The surface that this binder covered was built mostly from helices, with a patch of aliphatic and aromatic side chains set among acidic and basic ones. It belonged to a DUF309 domain-containing protein from Macrococcus armenti, and the binder was a 72-residue minibinder. All the structures and all the effects on binding described here came from a prediction model, and none from a laboratory measurement.

The target sequence was: MKNTLLLFVHYFENKRDYFECHEIMEDSWKCKAHYTKQDFEVVLILFATGLYHLRRNNITGAIRTLRKAQFTLRQIDLSPYHQFIDIHHLDSTLSSLIESEQYRQITFPLKSEMRALFNEQYGTHSDEINDEIIHKHVRRDRTQIINARLKALNDKKPVHKSPDKCHHCNKRQ

The starting binder was: MSRELTEEEKEEIREIGERARQLSPIARTIFEIYDEGPEGYAEAFFALGPDDFEPDPELKERYEALFERVQQ

A model of the two together, with the target as the first chain:
Amino acid sequence: MKNTLLLFVHYFENKRDYFECHEIMEDSWKCKAHYTKQDFEVVLILFATGLYHLRRNNITGAIRTLRKAQFTLRQIDLSPYHQFIDIHHLDSTLSSLIESEQYRQITFPLKSEMRALFNEQYGTHSDEINDEIIHKHVRRDRTQIINARLKALNDKKPVHKSPDKCHHCNKRQ
Amino acid sequence: MSRELTEEEKEEIREIGERARQLSPIARTIFEIYDEGPEGYAEAFFALGPDDFEPDPELKERYEALFERVQQ
Repeated sequence: MKNTLLLFVHYFENKRDYFECHEIMEDSWKCKAHYTKQDFEVVLILFATGLYHLRRNNITGAIRTLRKAQFTLRQIDLSPYHQFIDIHHLDSTLSSLIESEQYRQITFPLKSEMRALFNEQYGTHSDEINDEIIHKHVRRDRTQIINARLKALNDKKPVHKSPDKCHHCNKRQ
Repeated sequence: MSRELTEEEKEEIREIGERARQLSPIARTIFEIYDEGPEGYAEAFFALGPDDFEPDPELKERYEALFERVQQ
């Protein structure tokens, strides 16, 4: 979870690539042995998706998505996450976006210890945002997604579980 | 949604949704996160936007026409 969260925040803040944020966290969510619609990963998936749509002027879809993220955030057991993420700040950020209905660049509310780990691993930088990043789903180039998923899998510690491409898929024999 | 969907509208939403999931990873995930069944498809359908259909202009037109019709 920690390595995946840092990768997510890298794409969220440094690249402003919310489509990849969605893909990173969906992959993490689907790799859980018992994933549910009430998982924290779902909150982050919906948060990124909402920002993706806001920046593309799909206001209706964005607001529905952000409201679902906030509802889900308020329903889950937050005790595993409060050491990594300022949950109150995340909730208030969602409320602010829903109320304003306007896109703005958000700094992800990491707790100070997690922020230090992020800075050590990714540094602080801002890539130039362009039409390719904003409209990524229609460009069909999946190379960046594949590389980020491979990197996230390789950063997992093998002592707990093996890297697995498809826990929930039927394997071809 | 300001009104109940007709059975024809629900079926059209389902048909568009099935095609949309093959075009967009976001659409696939949204349909999974929202509820299942005809009501769940309706909620997921309206959480998407026209950009999720852009690779298929015919489907995008159907989405936009249905979206506008249901909003009346």

At the outset, the binder's second helix made most of the contacts. Its Pro25 and Ile26 lay against the target's Phe19, its Thr29 hydrogen-bonded to His22 and Glu26, and its Ile33 sat against Trp29, Val42 and Leu46. Further along, the third helix and the following loop reached the target's Arg64 and Arg56. Each candidate carried one or more mutations of the binder and was compared with the working design, the best one up to that point.

The first candidate changed Ile30 to Gln and Glu32 to Lys, and it was level with the start by the score. The isoleucine had only grazed the target, whereas the glutamine packed on its Thr49 and hydrogen-bonded to His53 and Thr65. The lysine gained a hydrogen bond to the target's Tyr35 but gave up the salt bridge to Lys30. Gains and losses may have cancelled, and the starting design stayed.

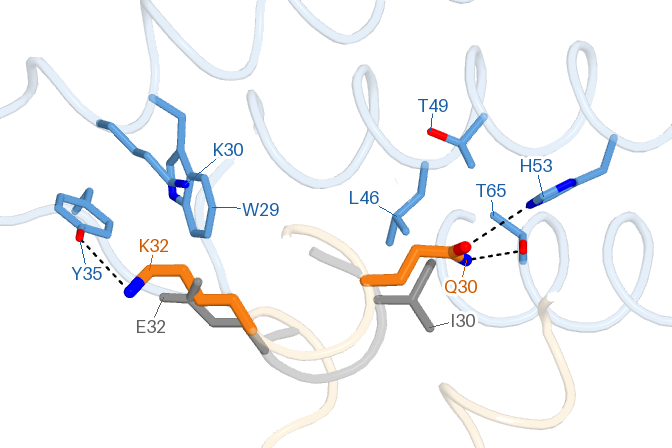
Ile30 to Gln and Glu32 to Lys near the target's Trp29, Lys30, Tyr35, Thr49, His53 and Thr65, with old side chains in gray, new ones in orange and target residues in blue. These views use one predicted model apiece and draw its polar contacts as dashes; the text follows the consensus of the predictions, so the two can differ.

Ile33 to Gln was predicted to be severely damaging. The model could no longer place the binder with confidence, so there were no new contacts to read. A polar amide was presumably a poor partner for the target's Trp29, Val42 and Leu46, and the isoleucine was retained.

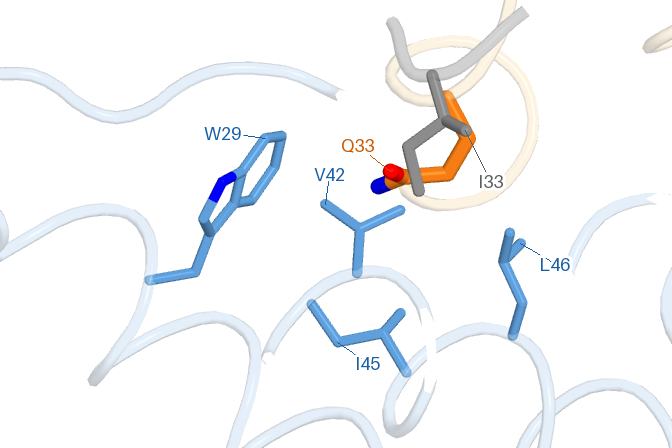
Ile33 to Gln beside the target's Trp29, Val42, Ile45 and Leu46.

With Phe67 to Arg, in the fourth helix, the modelled interface improved. Both side chains merely brushed the target's Thr60, so the contacts did not explain the gain. This candidate became the working design.

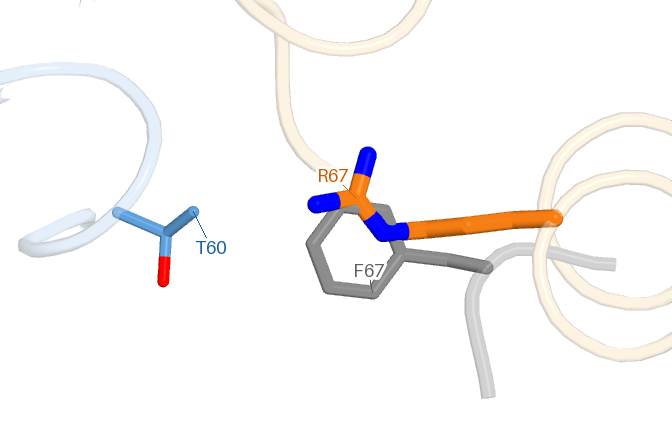
Phe67 to Arg beside the target's Thr60.

Tyr34 to His was predicted to be tolerated. The histidine still packed on the target's Lys68, but lacked the tyrosine's hydrogen bond to the backbone of Arg64. That bond appeared dispensable, though with nothing gained the mutation was left behind.

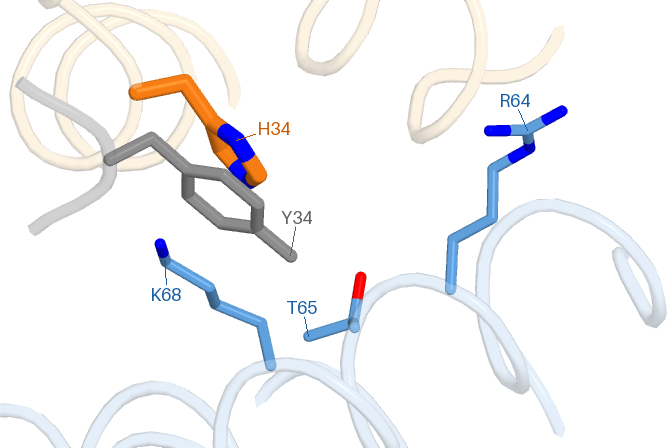
Tyr34 to His with the target's Arg64, Thr65 and Lys68.

Ile33 to Ala was inferior by the score and was dropped. Alanine kept contact with the target's Leu46 but could not reach Trp29 or Val42. Being nonpolar was apparently not enough here, and the side chain also needed the bulk to span the patch.

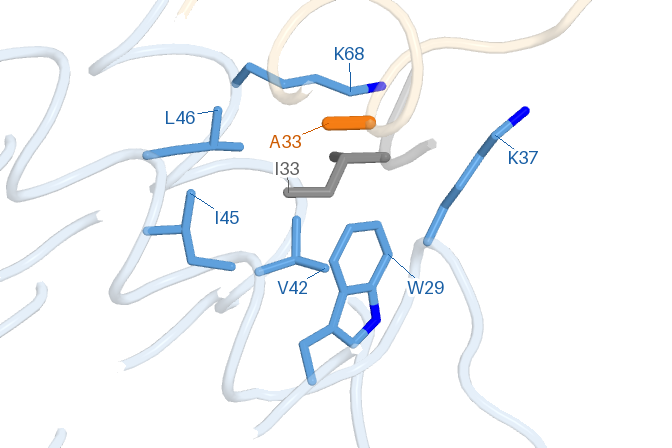
Ile33 to Ala among the target's Trp29, Val42, Ile45 and Leu46.

Tyr34 to Met left the score about where it was. Like histidine, methionine packed on the target's Lys68 without bonding to the Arg64 backbone, which suggested that this packing did not require an aromatic ring. The working design kept its tyrosine.

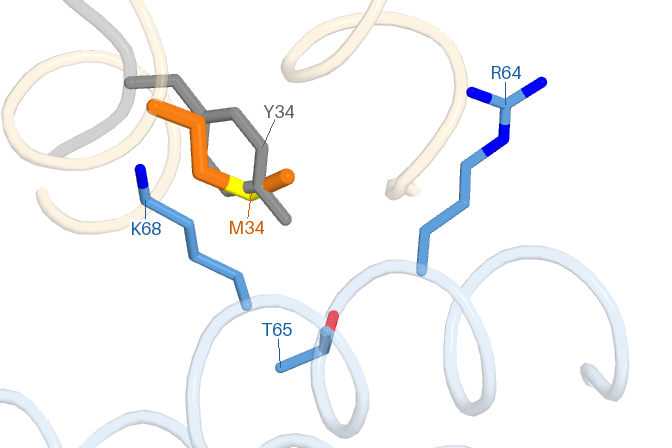
Tyr34 to Met with the target's Arg64, Thr65 and Lys68.

Arg28 to Lys was also predicted to be tolerated. The arginine had formed a salt bridge with the target's Glu26, while the lysine ended up near the like charge of Lys30. That looked unfavorable, yet the model registered no clear cost. The arginine remained.

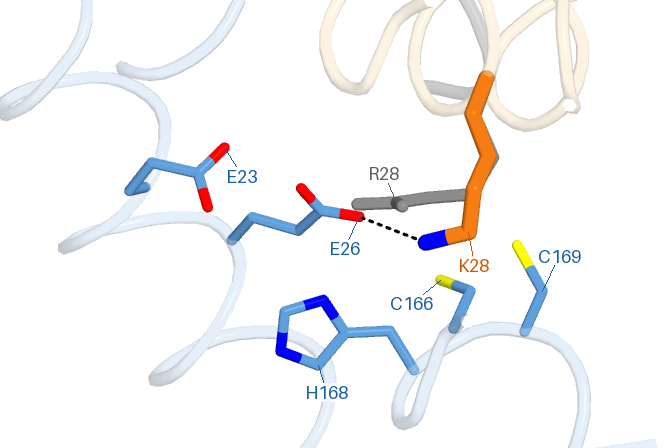
Arg28 to Lys near the target's Glu23 and Glu26.

Asp51 to Glu together with Gln71 to Leu was superior by the score, and both were carried forward. The aspartate in the loop had by now only slight contact with the target. The glutamate, one carbon longer, hydrogen-bonded to the target's His53 and packed on His53, Arg56 and Asn58, while Leu71 just skimmed Arg64. Extra reach in the loop was a plausible cause, but neither mutation was tried alone.

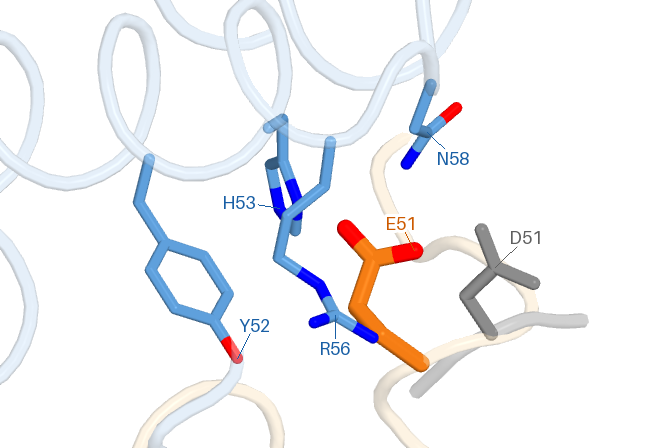
Asp51 to Glu with the target's Tyr52, His53, Arg56 and Asn58.

With Ile33 to Leu, the modelled interface deteriorated. Leucine touched the same target residues, Trp29, Val42 and Leu46, but elsewhere hydrogen bonds shifted, including the loss of those from the binder's Phe46 to Arg64 and its Glu51 to His53. The different branching may have seated the helix differently, making shape matter as well as size. Isoleucine stayed.

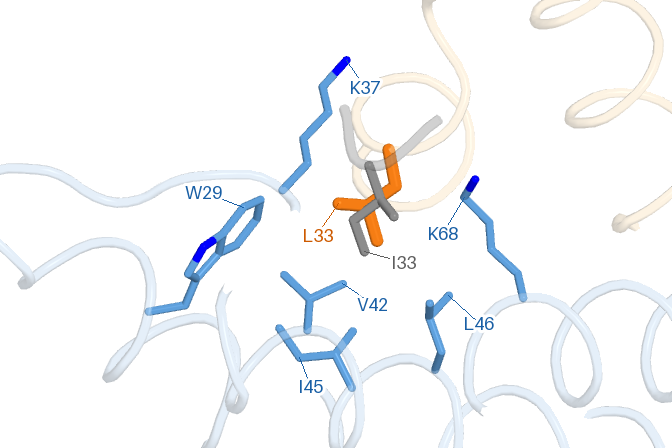
Ile33 to Leu among the target's Trp29, Val42, Ile45 and Leu46.

Leu48 to Met with Glu51 to Gln was predicted to be damaging and was set aside. The backbone hydrogen bond from position 48 to the target's Asn58 disappeared. The glutamine bonded to the backbone of the target's Arg56 but lost the glutamate's hold on His53. Removing a negative charge beside an arginine could have hurt, although the two mutations could not be separated.

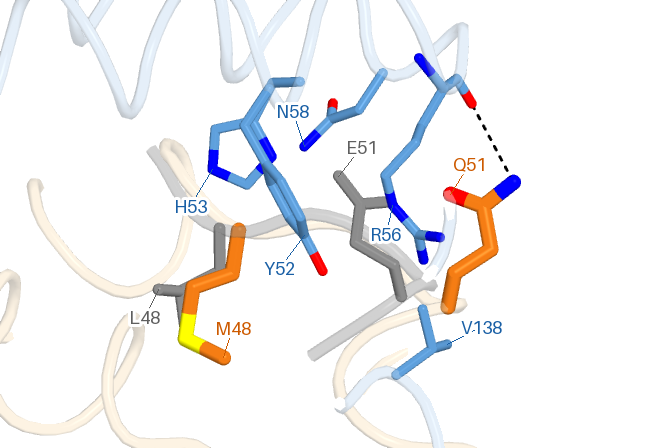
Leu48 to Met and Glu51 to Gln near the target's His53, Arg56 and Asn58.

Ile30 to Leu with Asp52 to Glu was predicted to be advantageous. Leucine packed on the target's Thr49, which isoleucine had scarcely reached. The aspartate had only grazed the target's His53, whereas the glutamate packed on Tyr52 and hydrogen-bonded to it. The binder's Ala47 also gained a backbone bond to Asn58, while its Phe46 drew away from Arg64 and its Glu51 lost the bond to His53. Either mutation might have supplied the gain, and both entered the working design.

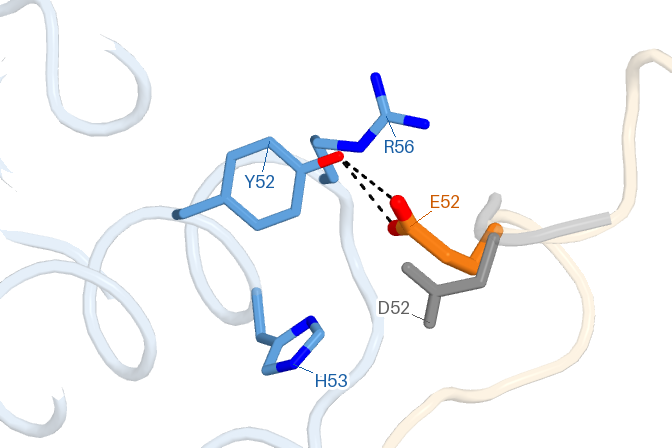
Asp52 to Glu with the target's Tyr52, His53 and Arg56, the old binder laid onto the new pose.

Glu32 to Asp made no real difference to the score and was not kept. The shorter acid preserved the packing on the target's Trp29 and the salt bridge to Lys30. It lost a hydrogen bond to Tyr35 and came close to the like-charged Glu26, apparently at little cost.

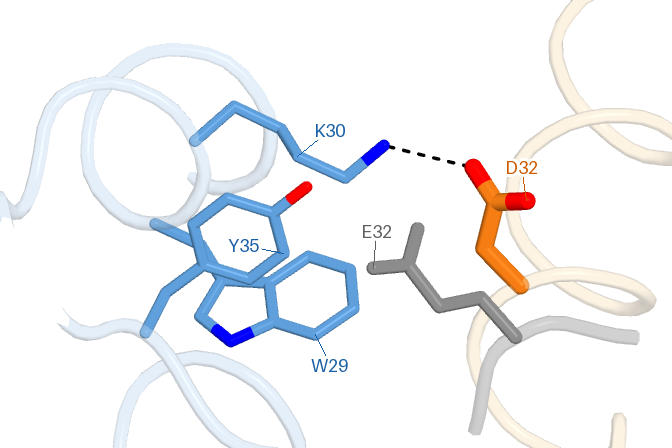
Glu32 to Asp with the target's Trp29, Lys30 and Tyr35.

Leu30 to Phe was inferior by the score. The ring touched more of the target, adding Leu46, His53 and Thr65 to Thr49, but more contact did not mean a better fit. A rigid ring probably crowded a space that had accommodated isoleucine, glutamine and leucine. The leucine was retained.

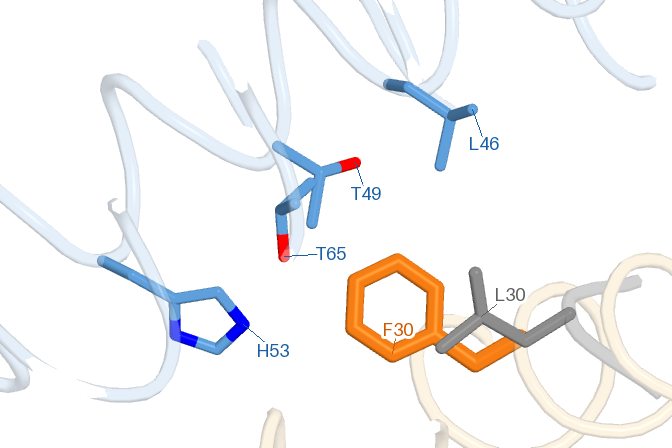
Leu30 to Phe among the target's Leu46, Thr49, His53 and Thr65.

Under Glu32 to Lys and Glu43 to Lys, the modelled interface deteriorated sharply, and both were discarded. Lys32 still packed on the target's Trp29 but had no salt bridge to Lys30 or hydrogen bond to Tyr35. Position 43 made only glancing contact with the target's Arg64, before and after. Two new positive charges facing basic residues may have been repelled. Lys32 had appeared earlier in a neutral pair, which cast suspicion on Lys43 or on the combination, without settling the matter.

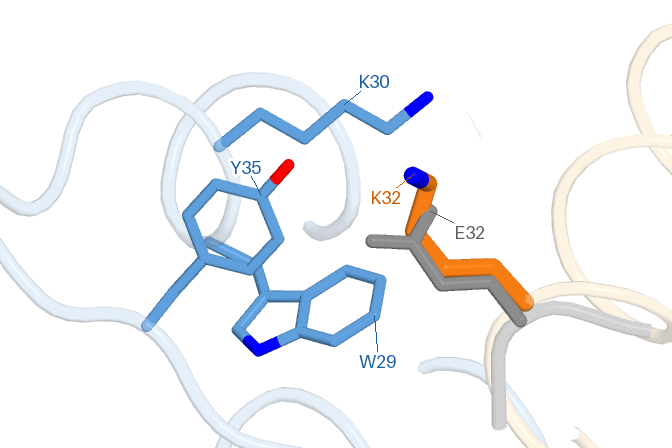
Glu32 to Lys with the target's Trp29, Lys30 and Tyr35.

The next candidate combined Thr29 to Ser, Glu32 to Pro, Tyr34 to Phe and Pro55 to Gly, and it was superior by the score. Serine kept the hydrogen bond to the target's His22 but lost the one to Glu26. Proline gave up the glutamate's contacts and only brushed the target's Lys37, phenylalanine still packed on Lys68, and glycine made no lasting contact. Elsewhere, the binder's Arg28 gained a salt bridge to Glu23, and its Ile33 reached Lys68. The binder may have settled differently, but no single mutation could be credited. All four were carried forward.

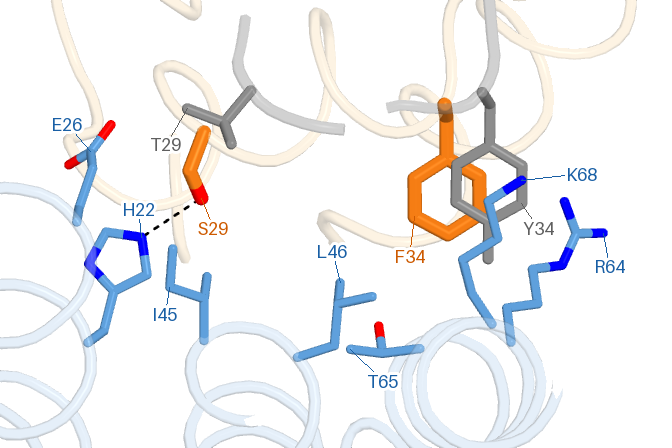
Thr29 to Ser and Tyr34 to Phe with the target's His22, Glu26, Arg64 and Lys68.

Pro32 to Leu was predicted to be damaging, so the proline stayed. Leucine restored packing on the target's Trp29, but the binder's Arg28 lost its bridge to Glu23 and moved near the like charge of Lys30. In this setting, proline may have helped through backbone shape and the placement of its neighbors.

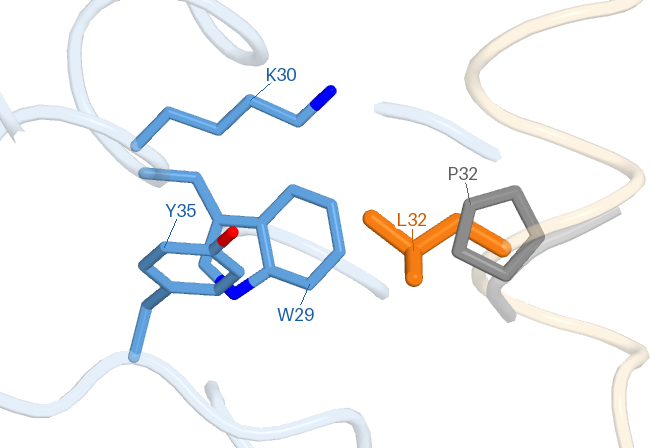
Pro32 to Leu with the target's Trp29, Lys30 and Tyr35.

Ile26 to Thr, Arg28 to Leu, Ala42 to Asp and Leu71 to Trp together were far inferior by the score and were rejected. No reliable placement of the binder emerged. The isoleucine had packed on the target's His22 and Tyr52, and the arginine had paired with Glu23 and Glu26, while the other two positions had hardly met Arg64. Losing nonpolar bulk and salt bridges at once was a likely cause, though any of the four could have contributed.

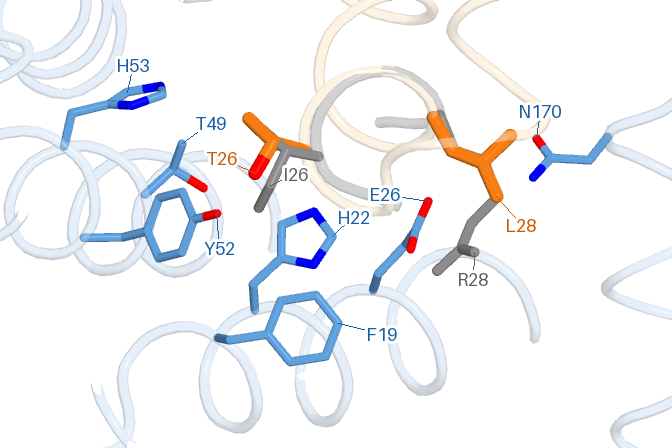
Ile26 to Thr and Arg28 to Leu near the target's Phe19, His22, Glu26 and Tyr52, the variant laid onto the earlier design's pose.

With Phe46 to Leu, the modelled interface improved. The phenylalanine had been making little contact with the target's Arg64, whereas leucine packed on it, and the binder's Glu43 formed a salt bridge with the same arginine. The smaller side chain seemed to let the third helix settle closer. The mutation was kept.

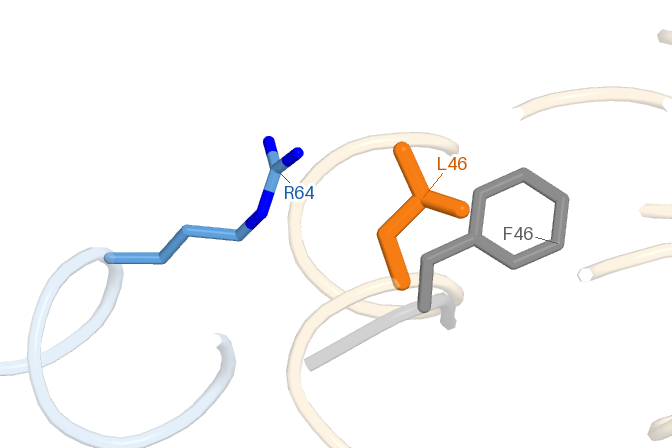
Phe46 to Leu beside the target's Arg64.

That candidate was the best overall, far superior to the start by the score and with a confidently predicted interface.

Its sequence was: MSRELTEEEKEEIREIGERARQLSPIARSLFPIFDEGPEGYAEAFLALGPEEFEGDPELKERYEALRERVLQ

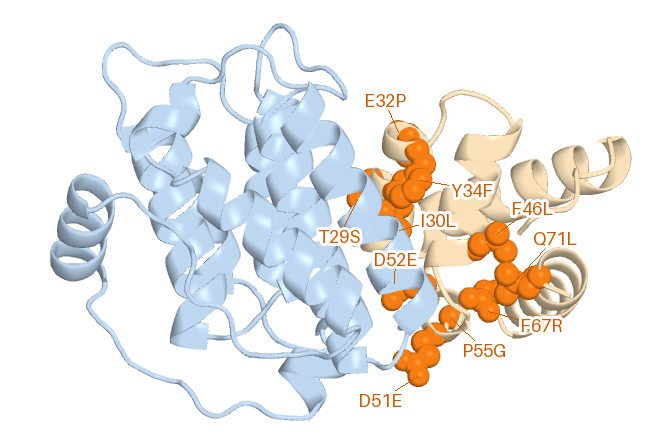
The whole final complex, with the target in pale blue, the binder in pale orange and side chains that differ from the start as orange spheres.

What the predictions favored most clearly was isoleucine at binder position 33, against the target's Trp29, Val42 and Leu46, where polar, smaller and differently branched replacements all fell short. Along the same helix, the favored design placed Pro25 on the target's Phe19, Ile26 on His22 and Tyr52, a small hydroxyl side chain at 29 bonding to His22, and Arg28 between Glu23 and Glu26, though lysine had been tolerated there. Position 34 accepted several sizeable side chains against Lys68. Leucine was preferred to phenylalanine at both 30 and 46, and proline to leucine at 32.

Around the target's basic residues, the predictions favored acids with enough reach: the binder's Glu36 by Lys68, Glu43 by Arg64, and Glu52 by Arg56 and Tyr52, with Glu51 alongside, although none was tested in isolation. The backbone of Ala47 and Leu48 held the target's Asn58. The things to avoid were disturbing Ile33, forcing a large ring into position 30, reversing the charges facing Lys30 and Arg64 together, and trusting a mutation simply because it touched more of the target.